The target was the PilT protein of Thermoplasmatales, or possibly a single domain of it. The binding site was a largely helical surface, bordered by loops, on which hydrophobic side chains lay among polar and charged ones. The binder was a nanobody of 115 residues.

Target sequence: MEDEIFYDTNVLYYAYDLSEPEKRKNCKSLVSKVFLGYAKGVISNQILVELHNALTRKLGVDPDTARVIVDSFIASENWRKVSYSYMTVKAALEISKAFRAPFLDSLIAETMKENGINQIITENEKDFIRIPGIKLKNPLR

Starting nanobody sequence: QVQLVESGGALVQPGGSLRLSCAASGFTISGYVMRWYRQAPGKEREWVAGMVFFLNYTSYEDSVKGRFTISRDDARNTVYLQMNSLKPEDTAVYYCNVYLGGSYWGQGTQVTVSS

Predicted starting complex, target first:
Amino acid sequence: MEDEIFYDTNVLYYAYDLSEPEKRKNCKSLVSKVFLGYAKGVISNQILVELHNALTRKLGVDPDTARVIVDSFIASENWRKVSYSYMTVKAALEISKAFRAPFLDSLIAETMKENGINQIITENEKDFIRIPGIKLKNPLR
Amino acid sequence: QVQLVESGGALVQPGGSLRLSCAASGFTISGYVMRWYRQAPGKEREWVAGMVFFLNYTSYEDSVKGRFTISRDDARNTVYLQMNSLKPEDTAVYYCNVYLGGSYWGQGTQVTVSS
């Protein structure tokens, strides 16, 4: 059936980024298809936090609008929400050191592993290629 | 309290047009996915159209594509379905839907297309 795919923060915020029309076109379609139930998408508490930060600090979205956007992901029946714990952080620190991968991407990878998810859609392929067991999809190719 | 109220259903001849309205209260439509469904007598309710508000992304069932348009008026907290080139097969009760921690439906509005 449909495989669950984890969505990296950049894919989400590009859907709202008016200054990047090519990236927005692709990511808007992908994100909307999850909202509409055509695809199974997974995000985590880390992704929700990072999305709010990207909307307000990178895209200049006003706080009230950013709040409603983030809540739309939380409220959606079609977005599966998963969470990392403090033990996930510990494992991510070890993976980041072992594979010389960025810590926050290692935290995403460990969150995925704990929830049985091995595919991620992201623009930042090179950050995840160092981490074993992750299948990459880039919506911009 | 979340409430959806459909209106605008009528009897029209084939080739005619109608605009359905879905007035929402208890939430702001701009944060959510709004959908139209329809149910013909003796058939299951089928999805017709959907809108992902902040993304301005719309999607349509194949048989209505190019004839129906979903839109909104944020000031009135209302979603519309413009139906053009109506066919007898479009005869149904039309329902508005939102999901926000649970599925909410309006009471429906009857559209009848008869020659």
């Amino acid at each position: 059936m449909e495989d669950e795919i984890f969505y990296d923060t950049n894919v989400l915020y590009y859907a709202y980024d008016l200054s990047e029309p090519e990236k927005r076109k692709n990511c808007k379609s992908l994100v909307s298809k999850v909202f509409l139930g055509y695809a199974k998408g997974v995000i985590s508490n880390q992704i929700l936090v990072e999305l709010h930060n990207a909307l307000t600090r990178k895209l200049g979205v006003d706080p009230d609008t950013a709040r409603v956007i983030v809540d739309s992901f939380i409220a959606s029946e079609n977005w599966r929400k998963v969470s990392y714990s403090y033990m996930t952080v510990k494992a991510a620190l070890e993976i980041s050191k072992a594979f010389r991968a960025p810590f926050l991407d290692s935290l995403i990878a460990e969150t995925m592993k704990e929830n049985g998810i091995n595919q991620i859609i992201t623009e930042n392929e090179k950050d995840f290629i160092r981490i074993p067991g992750i299948k990459l999809k880039n919506p911009l190719r | 309290q979340v409430q959806l109220v459909e209106s605008g259903g009528a009897l029209v001849q084939p080739g005619g047009s109608l605009r359905l309205s879905c007035a929402a209260s208890g939430f702001t439509i701009s944060g959510y996915v709004m959908r139209w469904y329809r149910q013909a007598p003796g058939k299951e309710r089928e999805w017709v159209a959907g809108m992902v508000f902040f993304l301005n992304y719309t999607s349509y069932e194949d048989s209505v594509k190019g004839r129906f348009t979903i839109s909104r008026d944020d000031a009135r907290n209302t979603v519309y379905l413009q139906m053009n080139s109506l066919k007898p097969e479009d005869t149904a009760v039309y329902y508005c839907n939102v999901y926000l921690g649970g599925s909410y439906w309006g009471q429906g509005t009857q559209v009848t297309v008869s020659s």

Residues are numbered sequentially along each chain, not by an antibody scheme. Each trial altered the best design so far, called the parent. All structures and outcomes were computed rather than measured, and real binding may differ.

## Trial 1: Ser59Ile

Ser59Ile was predicted to make binding weaker. In the parent, this CDR2 serine donated or accepted a hydrogen bond with the target's Tyr38. Isoleucine is bulkier and has no hydroxyl, so it probably suited that polar partner poorly. The mutant could not be placed reliably on the target, and serine was kept.

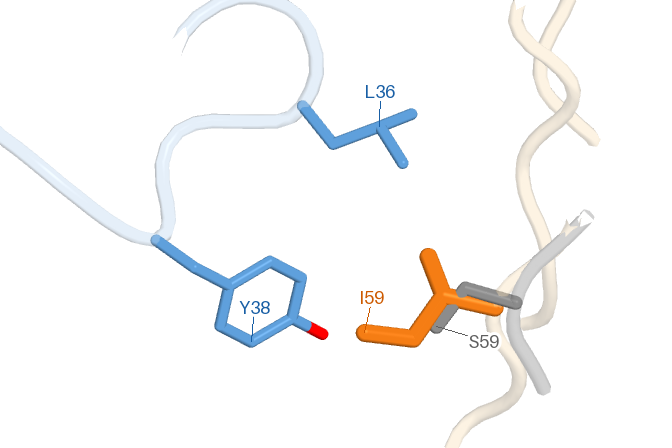
Ser59Ile beside the target's Leu36 and Tyr38, with the old side chain in gray, the new one in orange and target residues in blue. The close-ups each come from a single predicted structure, whose polar contacts are dashed; the text follows the consensus of the predictions, so the two can differ.

## Trial 2: Val33Ser

The effect of Val33Ser on predicted binding was detrimental. Val33, in CDR1, had rested against the target's Phe35, a natural pairing of methyl groups with an aromatic ring. The smaller, polar serine presumably covered that ring less well, although the resulting complex was too uncertain to show it. Valine stayed.

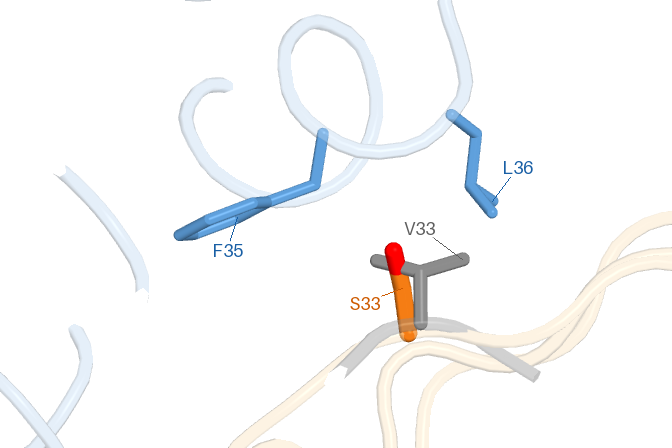
Val33Ser with the target's Phe35 and Leu36.

## Trial 3: Tyr99Leu

When Tyr99Leu was tried, modelled binding dropped. The CDR3 tyrosine had lain against Ser76 and Glu77 in a target loop. Leucine offered neither a flat ring nor a polar tip, either of which might have mattered there. No dependable binding arrangement emerged, and the mutation was discarded.

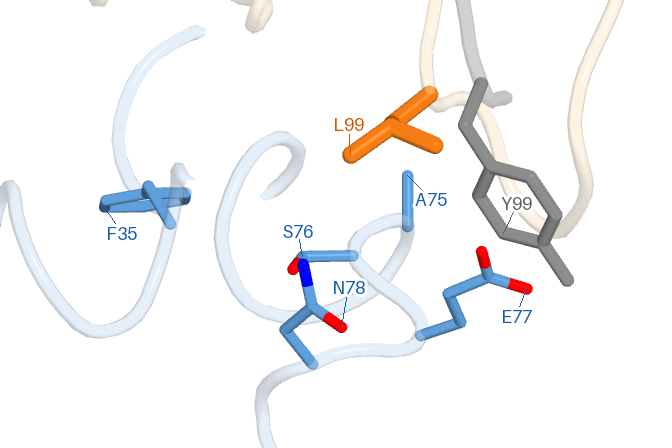
Tyr99Leu with the target's Phe35, Ala75, Ser76, Glu77 and Asn78.

## Trial 4: Tyr99Arg

With Tyr99Arg introduced, the predicted affinity for the target fell. Arginine could in principle have paired with the target's Glu77, but the position of the binder again became uncertain. Since neither an aliphatic nor a basic residue replaced it successfully, the tyrosine's shape seemed important against this loop, and it was retained.

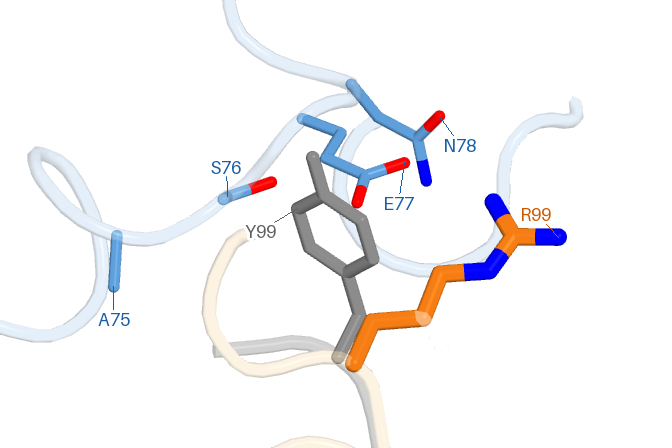
Tyr99Arg with the target's Ala75, Ser76, Glu77 and Asn78.

## Trial 5: Gly101Tyr

Gly101Tyr made computed binding stronger. The CDR3 glycine had only grazed the target's Ala75. Tyrosine packed against Asp71, Ile74 and Ala75 on that helix and formed a hydrogen bond to Asp71. A ring with a polar tip appeared well matched to a nonpolar patch with a carboxylate at its edge. This design became the parent.

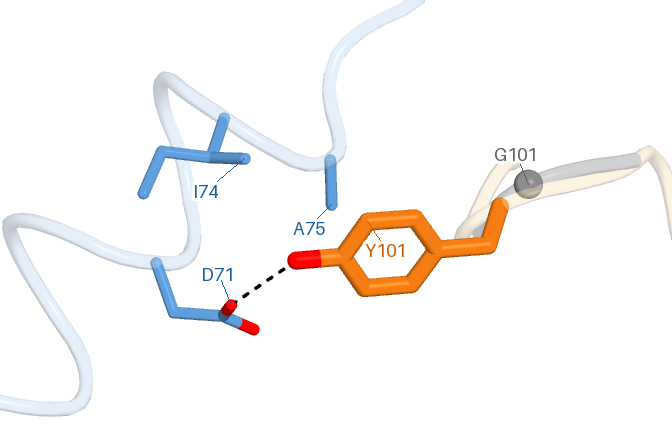
Gly101Tyr with the target's Asp71, Ile74 and Ala75.

## Trial 6: Phe54Met

The modelled effect of Phe54Met on binding was favorable. In the parent, this CDR2 phenylalanine contacted the target's Thr65, Val68 and Ile69. Methionine kept Val68 and Ile69 and touched Tyr16 in place of Thr65. Its flexible, still hydrophobic chain may have fitted between the helices more easily than a rigid ring. The mutation was carried forward.

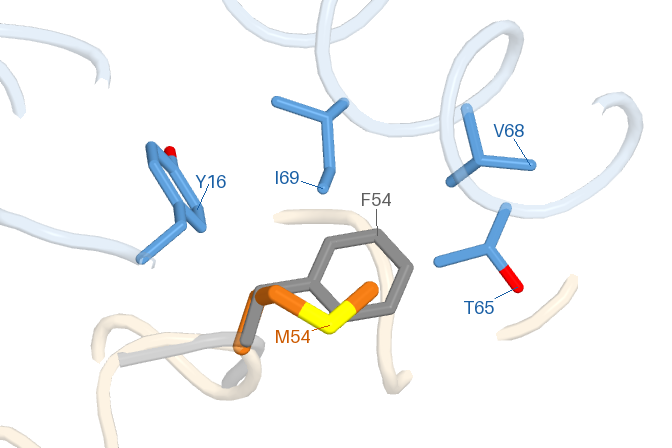
Phe54Met with the target's Tyr16, Thr65, Val68 and Ile69.

## Trial 7: Val52Ala

On trying Val52Ala, predicted binding declined. Val52 of CDR2 had fitted against the target's Ser32, Phe35 and Leu36. Alanine lost Phe35 and only brushed the other two. Removing two methyl groups probably left this largely hydrophobic patch underfilled, and the parent kept valine.

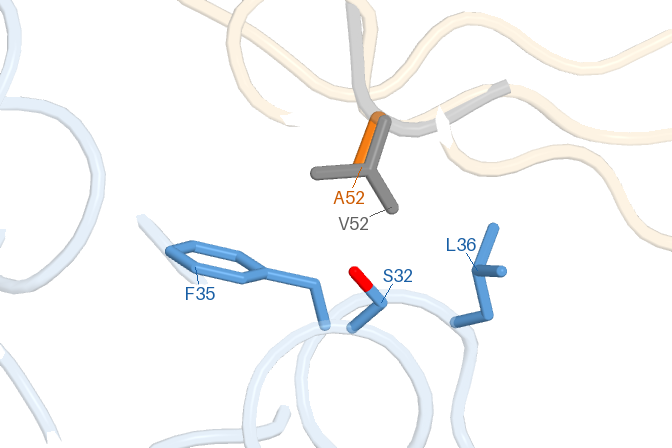
Val52Ala with the target's Ser32, Phe35 and Leu36.

## Trial 8: Tyr101Phe

With Tyr101Phe in place, the computed affinity fell. The ring still covered the target's Ile74 and Ala75, but both the hydrogen bond and the packing with Asp71 disappeared. The binder's Met54 also lost touch with the target's Tyr16. Because the two side chains differ only by a hydroxyl, the result suggested that this group contributed in its own right. Tyrosine remained.

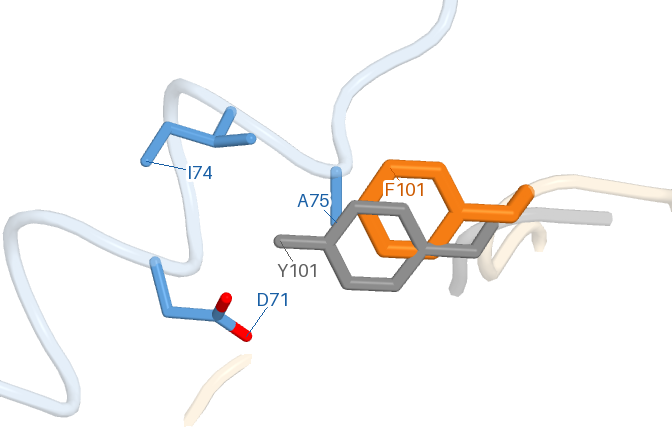
Tyr101Phe with the target's Asp71, Ile74 and Ala75.

## Trial 9: Gly50Val

Gly50Val was expected to make binding weaker. The CDR2 glycine had scarcely reached the target's Leu36, whereas valine packed against it. Meanwhile the binder's Arg35 lost its hydrogen bond to the backbone of the target's Phe35. The added bulk may have crowded its neighbors, offsetting an apparently sensible hydrophobic contact. The mutation was not kept.

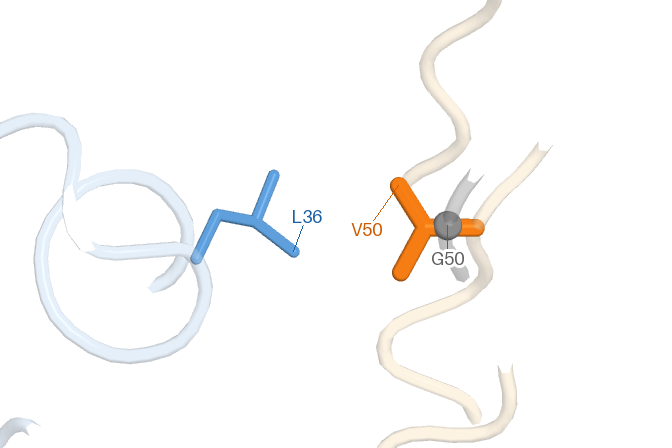
Gly50Val with the target's Leu36.

## Trial 10: Leu55Ile

The predicted effect of Leu55Ile was detrimental. Leu55, in CDR2, had nestled among the target's Ala15, Tyr16, Val31 and Ser32, with its backbone hydrogen-bonded to Lys28. Isoleucine kept Tyr16 and Val31, traded Ala15 and Ser32 for packing on Lys28 and Phe35, and moved the backbone bond to Arg24. The binder's Met54 gained contact with the target's Thr65. Branching closer to the backbone seemed to reseat the loop less favorably, so leucine stayed.

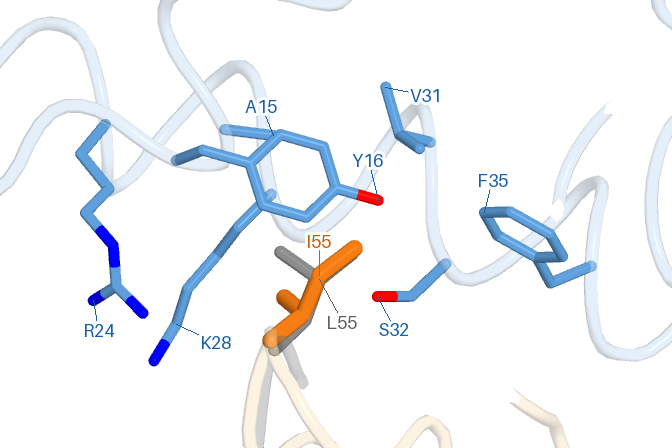
Leu55Ile with the target's Ala15, Tyr16, Arg24, Lys28, Val31, Ser32 and Phe35.

## Trial 11: Ser30Arg

When Ser30Arg was tried, modelled binding rose. The CDR1 serine had made no lasting contact, while arginine formed a hydrogen bond to the target's Thr65. Its long side chain, tipped with hydrogen-bond donors, evidently spanned a gap that serine could not. The mutant became the new parent.

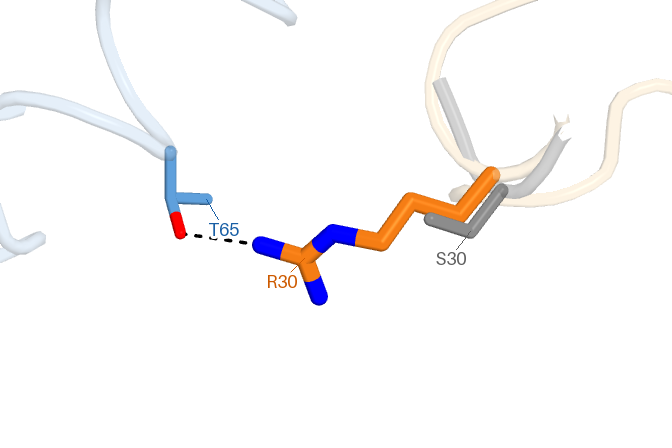
Ser30Arg with the target's Thr65.

## Trial 12: Tyr101Val

With Tyr101Val introduced, the predicted affinity fell sharply. Valine held none of the tyrosine's contacts with the target's Asp71, Ile74 and Ala75, probably because it was too short. The wider interface shifted as well. The binder's Arg30, Met54 and Ser59 lost their respective interactions with the target's Thr65, Tyr16 and Tyr38 (packing, in the last two cases). New contacts from the binder's Tyr32 to the target's Ala75, and from Leu55 to the target's Phe35, did not compensate. The parent was unchanged.

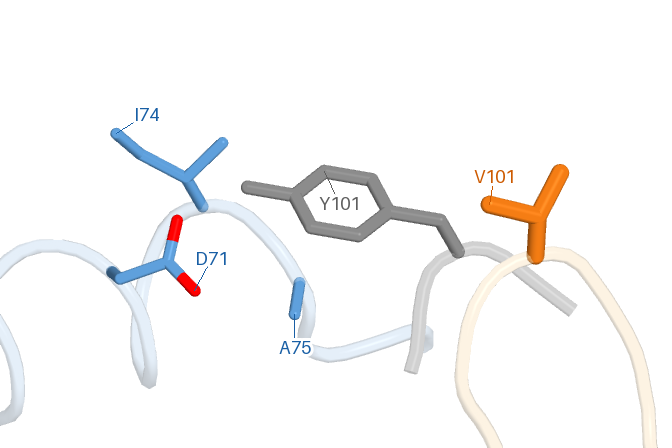
Tyr101Val with the target's Asp71, Ile74 and Ala75.

## Trial 13: Arg35Lys

Arg35Lys left computed binding about the same. The CDR1 arginine had hydrogen-bonded to the backbone of the target's Phe35, whereas lysine merely skimmed the target's Glu77. That bond therefore seemed dispensable, at least when a positive charge remained, and its loss may not have been the whole cost of Gly50Val. With no gain on offer, arginine was retained.

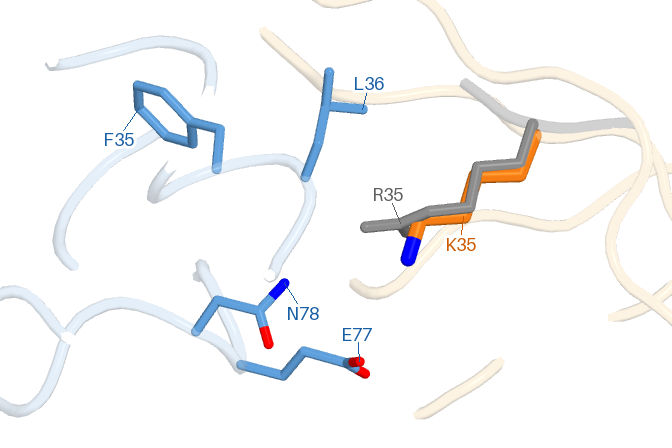
Arg35Lys with the target's Phe35, Leu36, Glu77 and Asn78.

## Trial 14: Phe53Val+Thr58Ser

The effect of Phe53Val+Thr58Ser on modelled binding was favorable. Neither CDR2 position touched the target consistently, before or after, so the contacts did not explain the gain. An indirect effect on the loop's shape was possible. Neither mutation was tested alone, so neither could be credited, and both were carried forward.

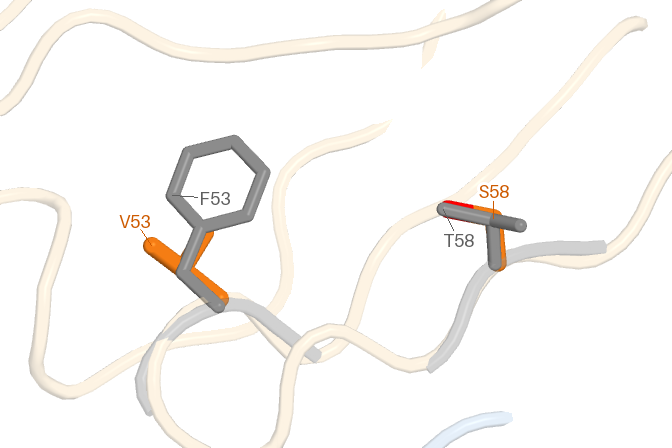
Phe53Val+Thr58Ser, with no target residue close enough to be drawn.

## Trial 15: Tyr101Gly

On trying Tyr101Gly, predicted binding dropped. Returning to glycine removed the hydrogen bond to the target's Asp71 and the packing along that helix, leaving only a faint touch on Ala75. The binder's Tyr32 and Met54 also came away from the target's Ser72 and Thr65, respectively. The tyrosine thus appeared still to matter in the altered parent, and it stayed.

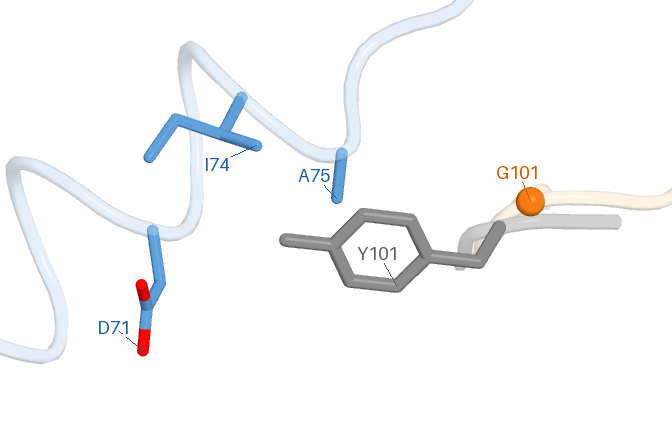
Tyr101Gly with the target's Asp71, Ile74 and Ala75.

## Trial 16: Gly31Trp

With Gly31Trp introduced, the computed affinity fell steeply. The CDR1 glycine had lain just within reach of the target's Val68 and Ser72. Tryptophan packed on Thr65, Val68 and Ile69, and the binder's Leu55 gained contact with the target's Lys28. However, the binder's Arg30 lost its hydrogen bond to the target's Thr65, and its Tyr32 lost both a bond to Asp71 and packing on Ser72. The large indole probably pushed its neighbors off the helix, and glycine was kept.

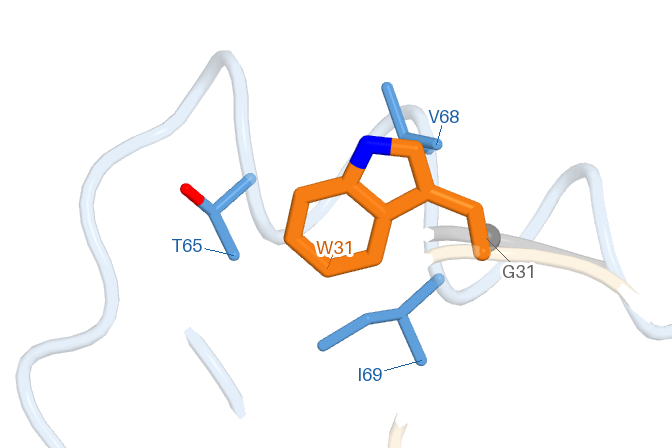
Gly31Trp with the target's Thr65, Val68 and Ile69.

## Trial 17: Leu55Gln+Tyr101Gly

Leu55Gln+Tyr101Gly was predicted to make binding much weaker. Gln55 preserved leucine's contacts with the target's Ala15, Tyr16 and Lys28, and added packing on Lys28 and a hydrogen bond to the Ala15 backbone. Gly101 again gave up the target's Asp71 and Ile74 and hardly reached Ala75. The binder's Tyr32, Met54 and Tyr99 lost the target's Ser72, Thr65 and Ser76, respectively.

Tyr101Gly alone had cost less in the same parent, which implied that glutamine added to the damage, perhaps by burying a polar amide in a mostly nonpolar site. Neither mutation was adopted.

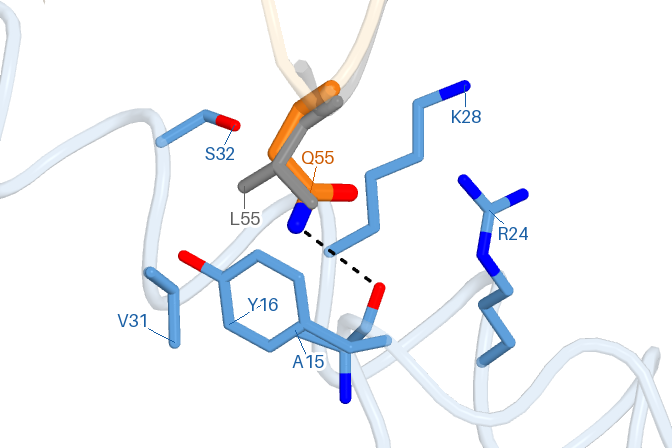
Leu55Gln with the target's Ala15, Tyr16, Arg24, Lys28, Val31 and Ser32.

## The resulting design

The best design came from trial 14 and carried Ser30Arg+Phe53Val+Phe54Met+Thr58Ser+Gly101Tyr. It was predicted to bind far better than the starting nanobody, and its interface was modelled with confidence.

Final nanobody sequence: QVQLVESGGALVQPGGSLRLSCAASGFTIRGYVMRWYRQAPGKEREWVAGMVVMLNYSSYEDSVKGRFTISRDDARNTVYLQMNSLKPEDTAVYYCNVYLYGSYWGQGTQVTVSS

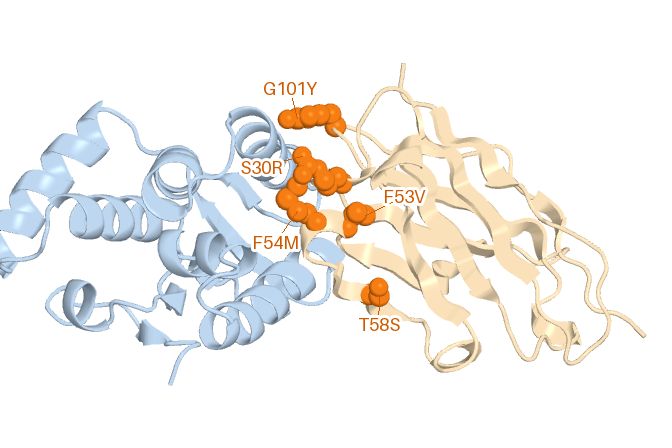
The whole final complex, with the target in pale blue, the binder in pale orange and the side chains that differ from the start as orange spheres.

## What the predictions favored

The predictions favored well-fitted hydrophobic side chains at the heart of the interface. The binder's Val33 and Val52 covered the patch around the target's Phe35, flexible Met54 lay against the target's Tyr16, Thr65 and Ile69, and Leu55 sat by its Ala15 and Tyr16.

Around these, the model preferred side chains that could reach a polar partner. The clearest case was tyrosine at binder position 101, with its ring on the target's Ile74 and Ala75 and its hydroxyl available to Asp71. Also favored were a long donor at position 30 for the target's Thr65, a small hydroxyl at 59 for its Tyr38, and tyrosine at 99 against its Ser76 and Glu77. The binder's Tyr32 and Tyr57 made further contacts but were never varied, and position 35 accepted either arginine or lysine.

The changes to avoid were smaller residues at binder positions 33 and 52, isoleucine and probably glutamine at 55, removal of the ring or hydroxyl at 101, and bulk in place of the glycines at 31 and 50. New contacts were predicted to help when they left the surrounding interactions largely intact, and to hurt when they displaced them.